Client: The target is a bacterial stress-response A/B barrel domain-containing protein: MTHNVFFWLKDNQNIKLFESEAIKLTLIDSVDRGTLGKTALTPEREVTDKSFTYHLSLSFSNIDAHNAYQDDSIHKDFVSKCKDMWERVIVYDTEDII

The starting nanobody, numbered sequentially along its chain, is: QWQLVESGGGLVQAGGSLRLSCTASGFAFGLLIMGWYRQTAGNEREWVALILISGRAIYADSVKGRFTISRDNAKNTVYLQMNSLKPEDTAVYYCTAYDMRRGRKKQQYWGQGTPVTVSS

Here is the predicted structure of the unmutated complex.
């Protein structure tokens, strides 16, 4: 399964701190693969939403691995340090068909 | 097969400095995230520093401003320069490598560890 998180950060935030703490999430033991990215320079289209600041993408072998990630001390530390930096967060969890 | 070999550990007085090295073989070194963990007796390994493929470094709060991680891709080597050492820095230091390539599960590799003792 893939856990996709889109963050909209408030103005004037310490983005280097946010990036450093979010990168640690990709290294949590129960995460199979992880990336942290930002809006790419693709053409603007009606279906394109470039308003987000960061995209965190994490893959897990199963739901138990996802739950272990949520309970990991690194994840709890991320939330504690960074929760007041974003104004909006959206999660899209997907199961692979291929 | 792959290896991670740490060196540079030893005994040093508080306030002193050490430079740890870790040489990697059997990897595409330029594609690895490299890092250091440490472990005291009876405790879990504690993260110390990471250096990304880009060369960007990330540190644990307890070592910021005192430790510097760097990499030399031509020598397949990562370094940890440890300054202003405290007795609390006494631990076995482990080199680690993360292979984060697309289309694969994350793979993490460990060295054998190098002991560091900081005396008061």
């Amino acid at each position: 399964m893939t856990h996709n998180v889109f963050f909209w950060l408030k103005d004037n935030q310490n983005i280097k701190l946010f990036e450093s703490e979010a990168i640690k999430l990709t290294l949590i033991d129960s995460v199979d693969r992880g990336t942290l990215g930002k809006t790419a320079l693709t053409p603007e289209r009606e279906v394109t939403d470039k308003s987000f600041t960061y995209h965190l993408s994490l893959s897990f072998s199963n739901i138990d691995a996802h739950n272990a990630y949520q309970d990991d001390s690194i994840h709890k530390d991320f939330v504690s340090k960074c929760k007041d930096m974003w104004e909006r967060v959206i999660v899209y969890d997907t199961e692979d068909i291929i | 097969q792959w290896q991670l070999v740490e060196s540079g550990g030893g005994l040093v007085q508080a306030g002193g400095s050490l430079r740890l090295s870790c040489t990697a073989s059997g990897f595409a070194f330029g594609l690895l995230i490299m890092g250091w963990y440490r472990q005291t007796a009876g405790n879990e390994r504690e993260w110390v520093a990471l250096i990304l493929i880009s060369g960007r470094a990330i540190y644990a709060d307890s070592v910021k401003g005192r430790f510097t991680i760097s990499r030399d891709n031509a020598k397949n080597t990562v370094y940890l320069q440890m300054n202003s050492l405290k007795p609390e820095d006494t631990a076995v230091y482990y080199c680690t490598a993360y292979d984060m390539r697309r289309g694969r599960k994350k793979q993490q590799y460990w060295g054998q560890g190098t002991p560091v003792t900081v005396s008061s």

Consultant: All structures and binding outcomes here are computed predictions, not measurements.

Client: What happens with the binder changes I58H and R102E?

Consultant: I58, in CDR2, rests against the target's helical S20 and I23, while R102, in CDR3, lies near the like-charged target R33. The variant scores far below the starting design, which remains the baseline. The model cannot place it reliably. Possibly polar histidine suits the hydrophobic I23 poorly, but either change could be responsible.

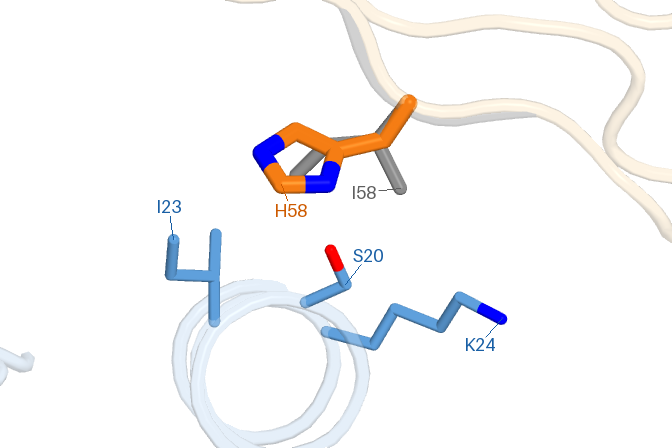
I58H overlaid on the baseline pose near target S20, I23 and K24, with the old side chain gray, the new orange and target residues blue. In every panel, a dashed line is a polar contact in that particular model; the description keeps to bonds found in a majority of the models.

Client: And I58Y with K106V?

Consultant: Besides I58's helix contact, this alters CDR3's K106, which lies against target L27 and hydrogen-bonds to the backbone of I28, V31 and D32. The pair is predicted to be strongly deleterious, with no dependable pose. Valine lacks lysine's reach and amino group, which may forfeit the side-chain bonds.

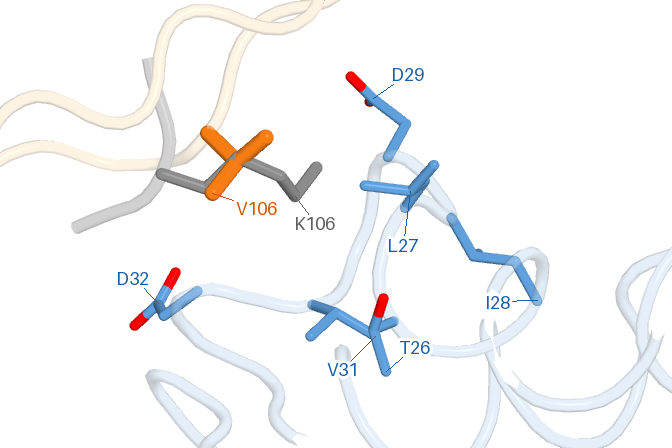
K106V beside target T26, L27, I28, V31 and D32.

Client: How about R56Y with I58E?

Consultant: R56, near I58 in CDR2, forms a salt bridge with target E19 and hydrogen-bonds to S20 and the K16 backbone. This variant is much less likely to bind, by the model, and its placement is uncertain. Tyrosine cannot form that bridge, and glutamate probably fits badly against target I23.

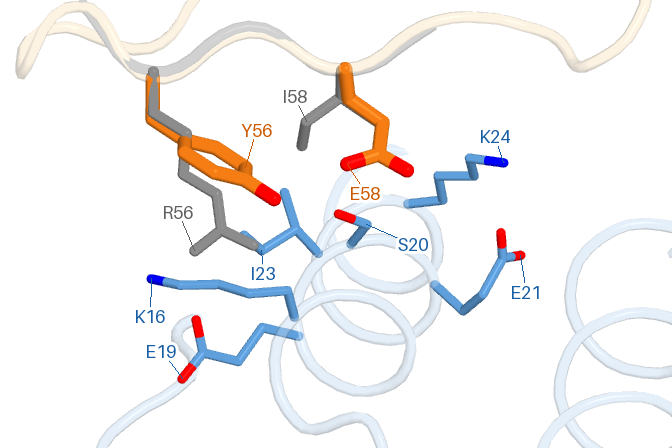
R56Y and I58E overlaid on the baseline pose near target K16, E19, S20 and I23.

Client: What do S54N and R104Q do?

Consultant: S54 in CDR2 has no steady target contact; R104 in CDR3 makes a backbone hydrogen bond to target R33. The variant comes out ahead in the prediction and becomes the baseline. N54 remains unengaged and Q104 keeps the bond. Less positive charge near target R33 may help, though the contacts show no cause.

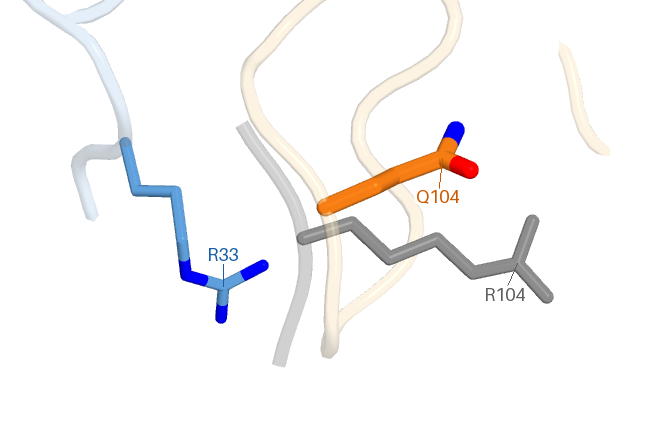
R104Q beside target R33.

Client: What about A57T and Q108H?

Consultant: A57 in CDR2 has no consistent partner, and Q108 in CDR3 only grazes target D29. Together the changes are predicted to be beneficial, and both carry forward. The new residues' contacts are the same, leaving the gain unexplained.

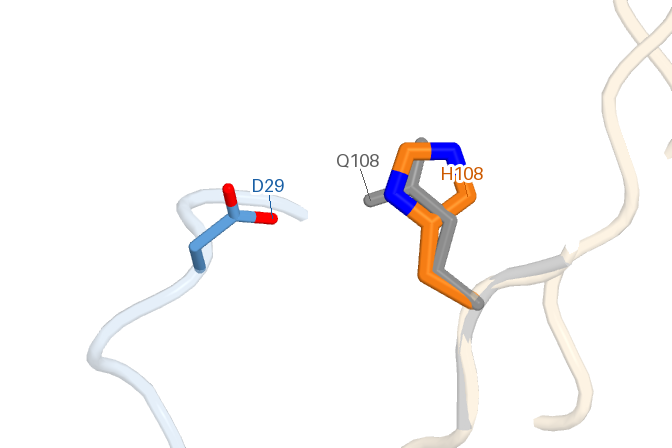
Q108H beside target D29.

Client: And R56M with R101G?

Consultant: R56 holds target K16, E19 and S20, and CDR3's R101 has a backbone hydrogen bond to target R33. This scores below the baseline. M56 settles against target I23, G101 only brushes R33, and binder K106 loses a bond to the target's L27 backbone. The new packing apparently cannot repay the lost polar contacts.

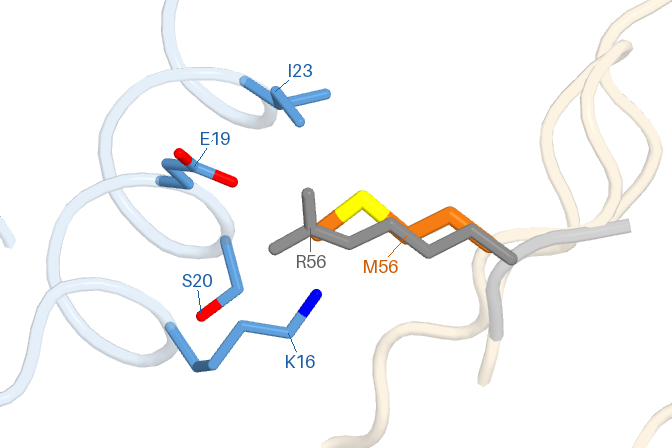
R56M among target K16, E19, S20 and I23.

Client: How do two prolines, I53P and R102P, fare?

Consultant: I53 in CDR2 has no steady contact, while R102 presses against the positively charged target R33. The variant is more likely to bind, by the model, and becomes the baseline. Neither proline engages the target, and binder L52 eases off target I23. Relief of charge repulsion is plausible, as is loop stiffening.

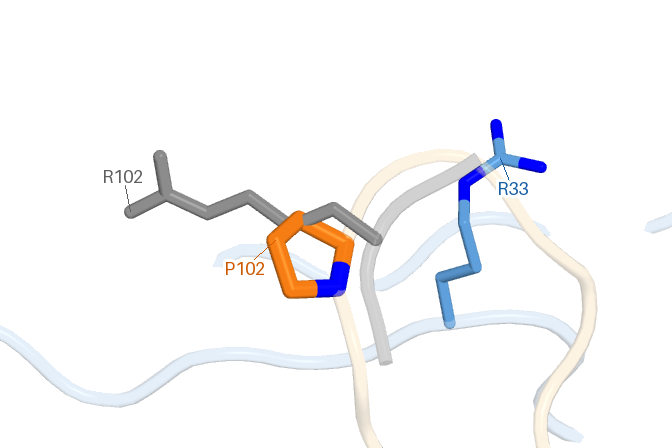
R102P beside target R33.

Client: What about K105R with K106Y?

Consultant: In CDR3, K105 now forms a salt bridge with target D32, and K106 bonds to the target backbone at T26, L27, I28, V31 and D32. The prediction puts this variant far behind, without a reliable pose. Arginine keeps the charge, so I suspect tyrosine, which cannot reach several carbonyls as lysine's amino group can.

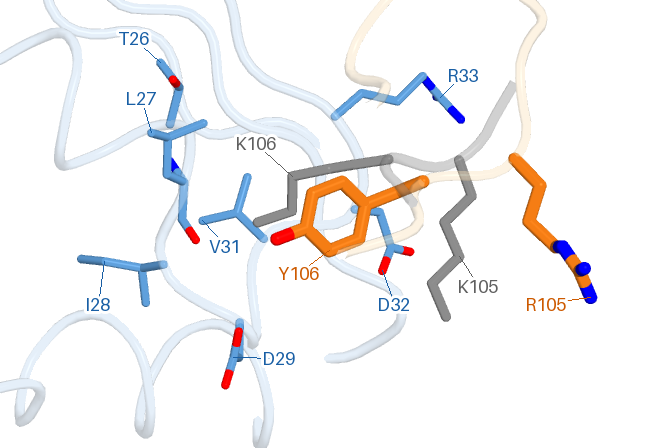
K105R and K106Y overlaid on the baseline pose near target L27, I28, V31 and D32.

Client: And I58W with K105I?

Consultant: I58 sits on target S20 and I23; K105 pairs with target D32. The result scores far below the baseline. Both replacements still touch those partners, but the salt bridge disappears, binder R56 loses its hydrogen bonds to target K16 and S20, and binder M100 leaves target T26. Tryptophan's bulk may displace its neighbors, compounding the lost charge.

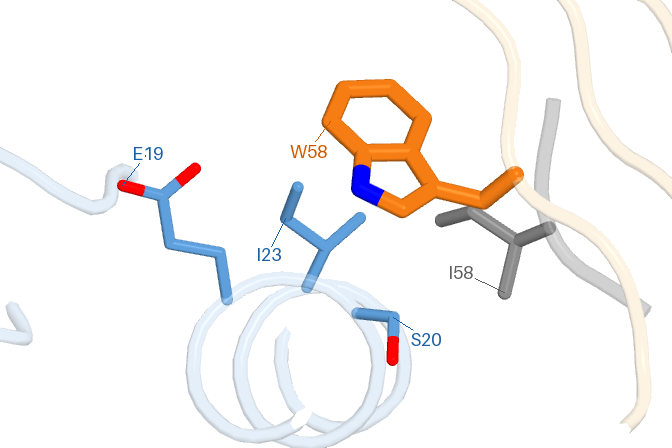
I58W beside target E19, S20 and I23.

Client: What comes of Q104R and K105P?

Consultant: Q104 by now only skims target R33, while K105 has its bridge to target D32. The pair is predicted to be deleterious. R104 stays peripheral and P105 hardly reaches D32. The lost bridge could explain it, as could restoring positive charge near R33.

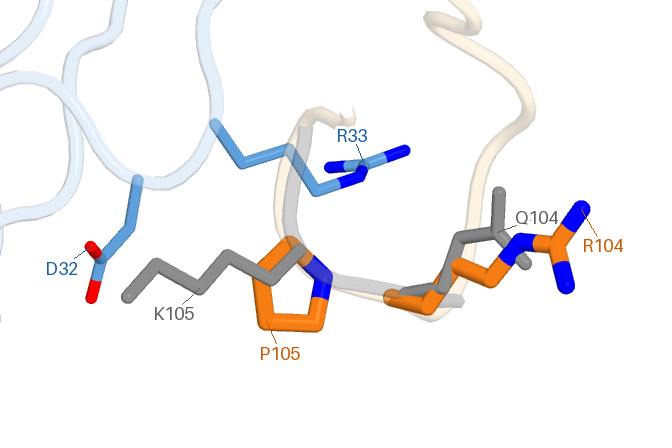
Q104R and K105P beside target D32 and R33.

Client: How about Q104D with K106H?

Consultant: Q104 is marginal at target R33, whereas K106 grips the target backbone where the helix gives way to a loop. The model finds this variant much less likely to bind and cannot settle its position. Histidine is probably too short to reproduce those bonds, although aspartate may contribute.

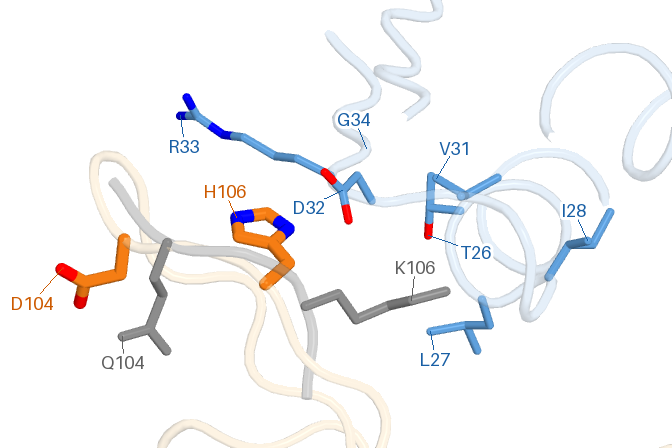
Q104D and K106H near target L27, I28, V31, D32 and R33.

Client: And P53V with Q107K?

Consultant: Neither P53 nor CDR3's Q107 touches the target steadily. The pair is predicted to be neutral, so the baseline stands. The replacements stay unengaged too, while binder L52, K105 and K106 gain contacts with target I23, S61 and V31, respectively. Proline at 53 seems dispensable, and added contacts need not mean improvement.

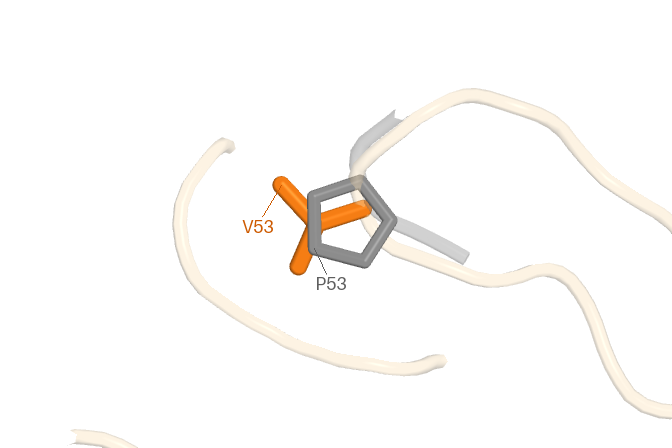
P53V, with no target residue close enough to draw.

Client: What do I58S and M100L do?

Consultant: I58 covers target S20 and I23, and CDR3's M100 leans on target T26 and L27. The variant comes out far behind in the prediction, with no trustworthy pose. Shortening both side chains plausibly removes too much packing along the helix.

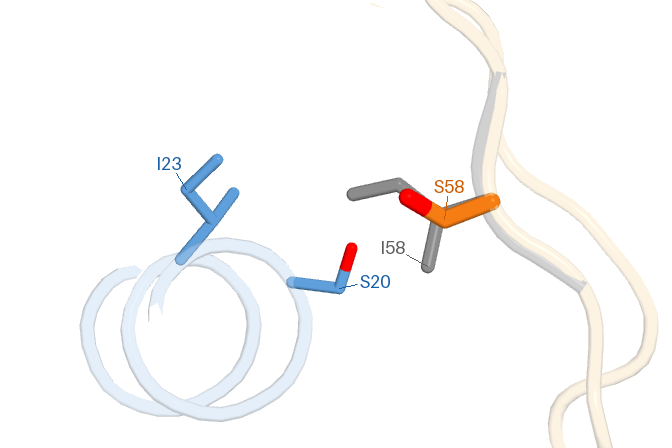
I58S overlaid on the baseline pose near target S20 and I23.

Client: What if M100L comes with Q104E instead?

Consultant: M100 starts against target T26 and L27, with Q104 at the fringe of target R33. This scores below the baseline. L100 trades its helix packing for a backbone bond to R33, and E104 grazes target D32 and R33. Despite new packing elsewhere, including binder I33 on target L27, binder K106 loses its bond to L27's backbone. Flexible methionine may fit this helix better than branched leucine.

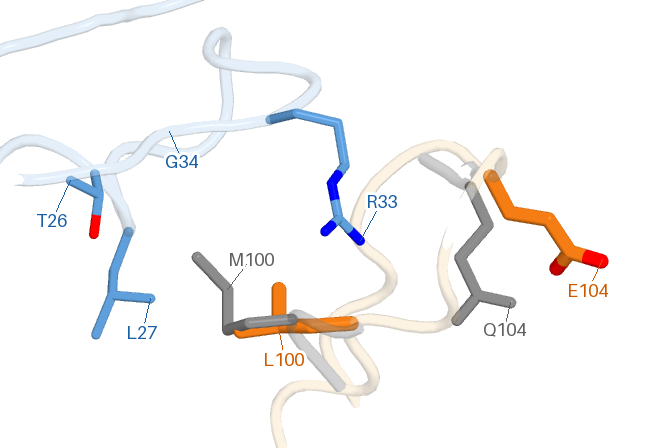
M100L and Q104E near target T26, L27, R33 and G34.

Client: And L52I with Y98H?

Consultant: L52 in CDR2 lightly touches target I23; Y98 in CDR3 lies on target L27. These changes are predicted to be strongly deleterious. Both contacts persist, but binder R56 loses its bond to target S20 and sits near the like-charged K16. Histidine may cover L27 less well, though the contacts hardly explain so large a drop.

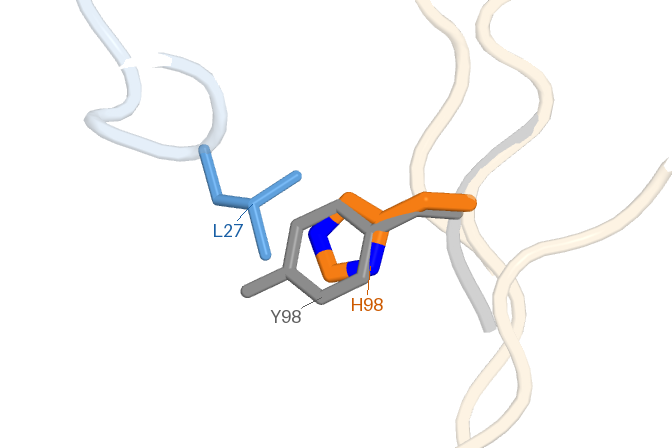
Y98H beside target L27.

Client: How does R56E with K105N fare?

Consultant: R56 and K105 form salt bridges with target E19 and D32, respectively. The variant is less likely to bind, by the model. E56 has no steady partner, while N105 still touches D32 and hydrogen-bonds to target R33. That bond probably cannot replace two charge pairs.

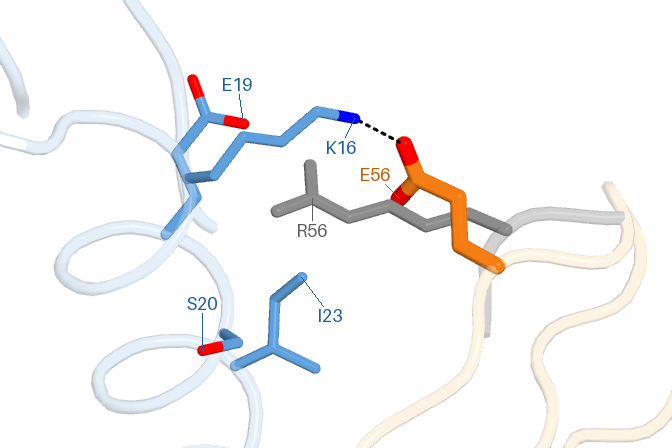
R56E near target K16, E19, S20 and I23.

Client: And R56T with Q104E?

Consultant: R56 engages target K16, E19 and S20, while Q104 scarcely meets target R33. This scores far below the baseline. T56 loses those contacts, E104 only brushes target D32 and R33, and binder M100 slips off target T26. Threonine presumably lacks the necessary reach and charge, though glutamate's share is unknown.

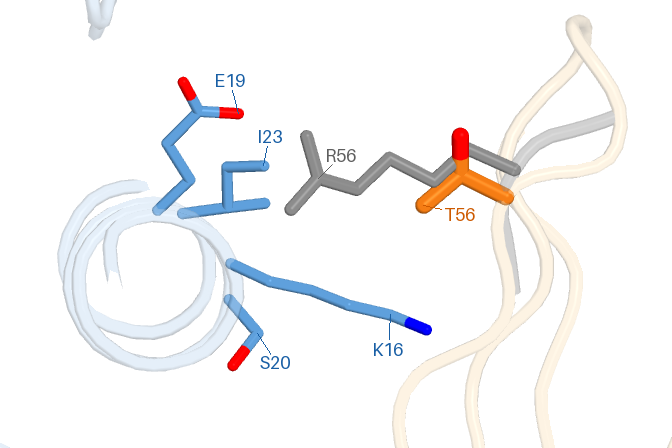
R56T near target K16, E19, S20 and I23.

Client: Which design is best overall?

Consultant: The one carrying I53P, S54N, A57T, R102P, R104Q and Q108H. It scores far above the start, with a moderately confident predicted interface: QWQLVESGGGLVQAGGSLRLSCTASGFAFGLLIMGWYRQTAGNEREWVALILPNGRTIYADSVKGRFTISRDNAKNTVYLQMNSLKPEDTAVYYCTAYDMRPGQKKQHYWGQGTPVTVSS

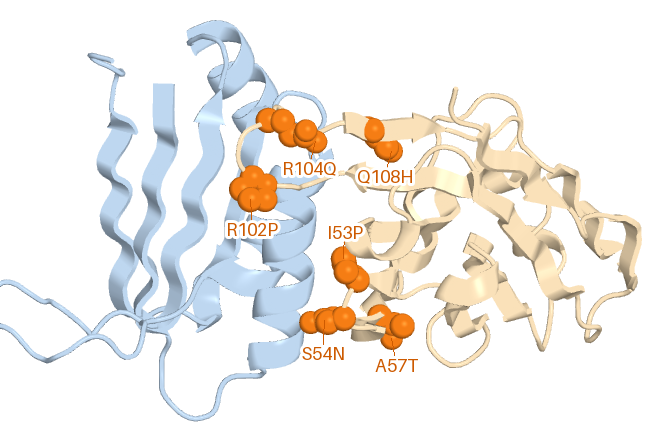
The final complex, target pale blue and binder pale orange, with side chains that differ from the start as orange spheres.

Client: What does this target want from a binder?

Consultant: The predictions favor long, positive side chains at three binder positions: arginine at 56 for target E19, lysine at 105 for target D32, and lysine at 106 for the target backbone between T26 and D32. Along the helix, they favor hydrophobic packing from binder I58 on target S20 and I23, and from binder L50, Y98 and M100 around target L27. Framework W47 and D61 meet target K24 and K81, but no variant tests them.

They disfavor variants that replace those three positive residues, put polar or bulky side chains at 58, or alter Y98 or M100. The gains come at the margins, twice alongside removal of an arginine near target R33, so positive charge there seems best avoided. Because every variant pairs two changes, each single-position preference remains an inference.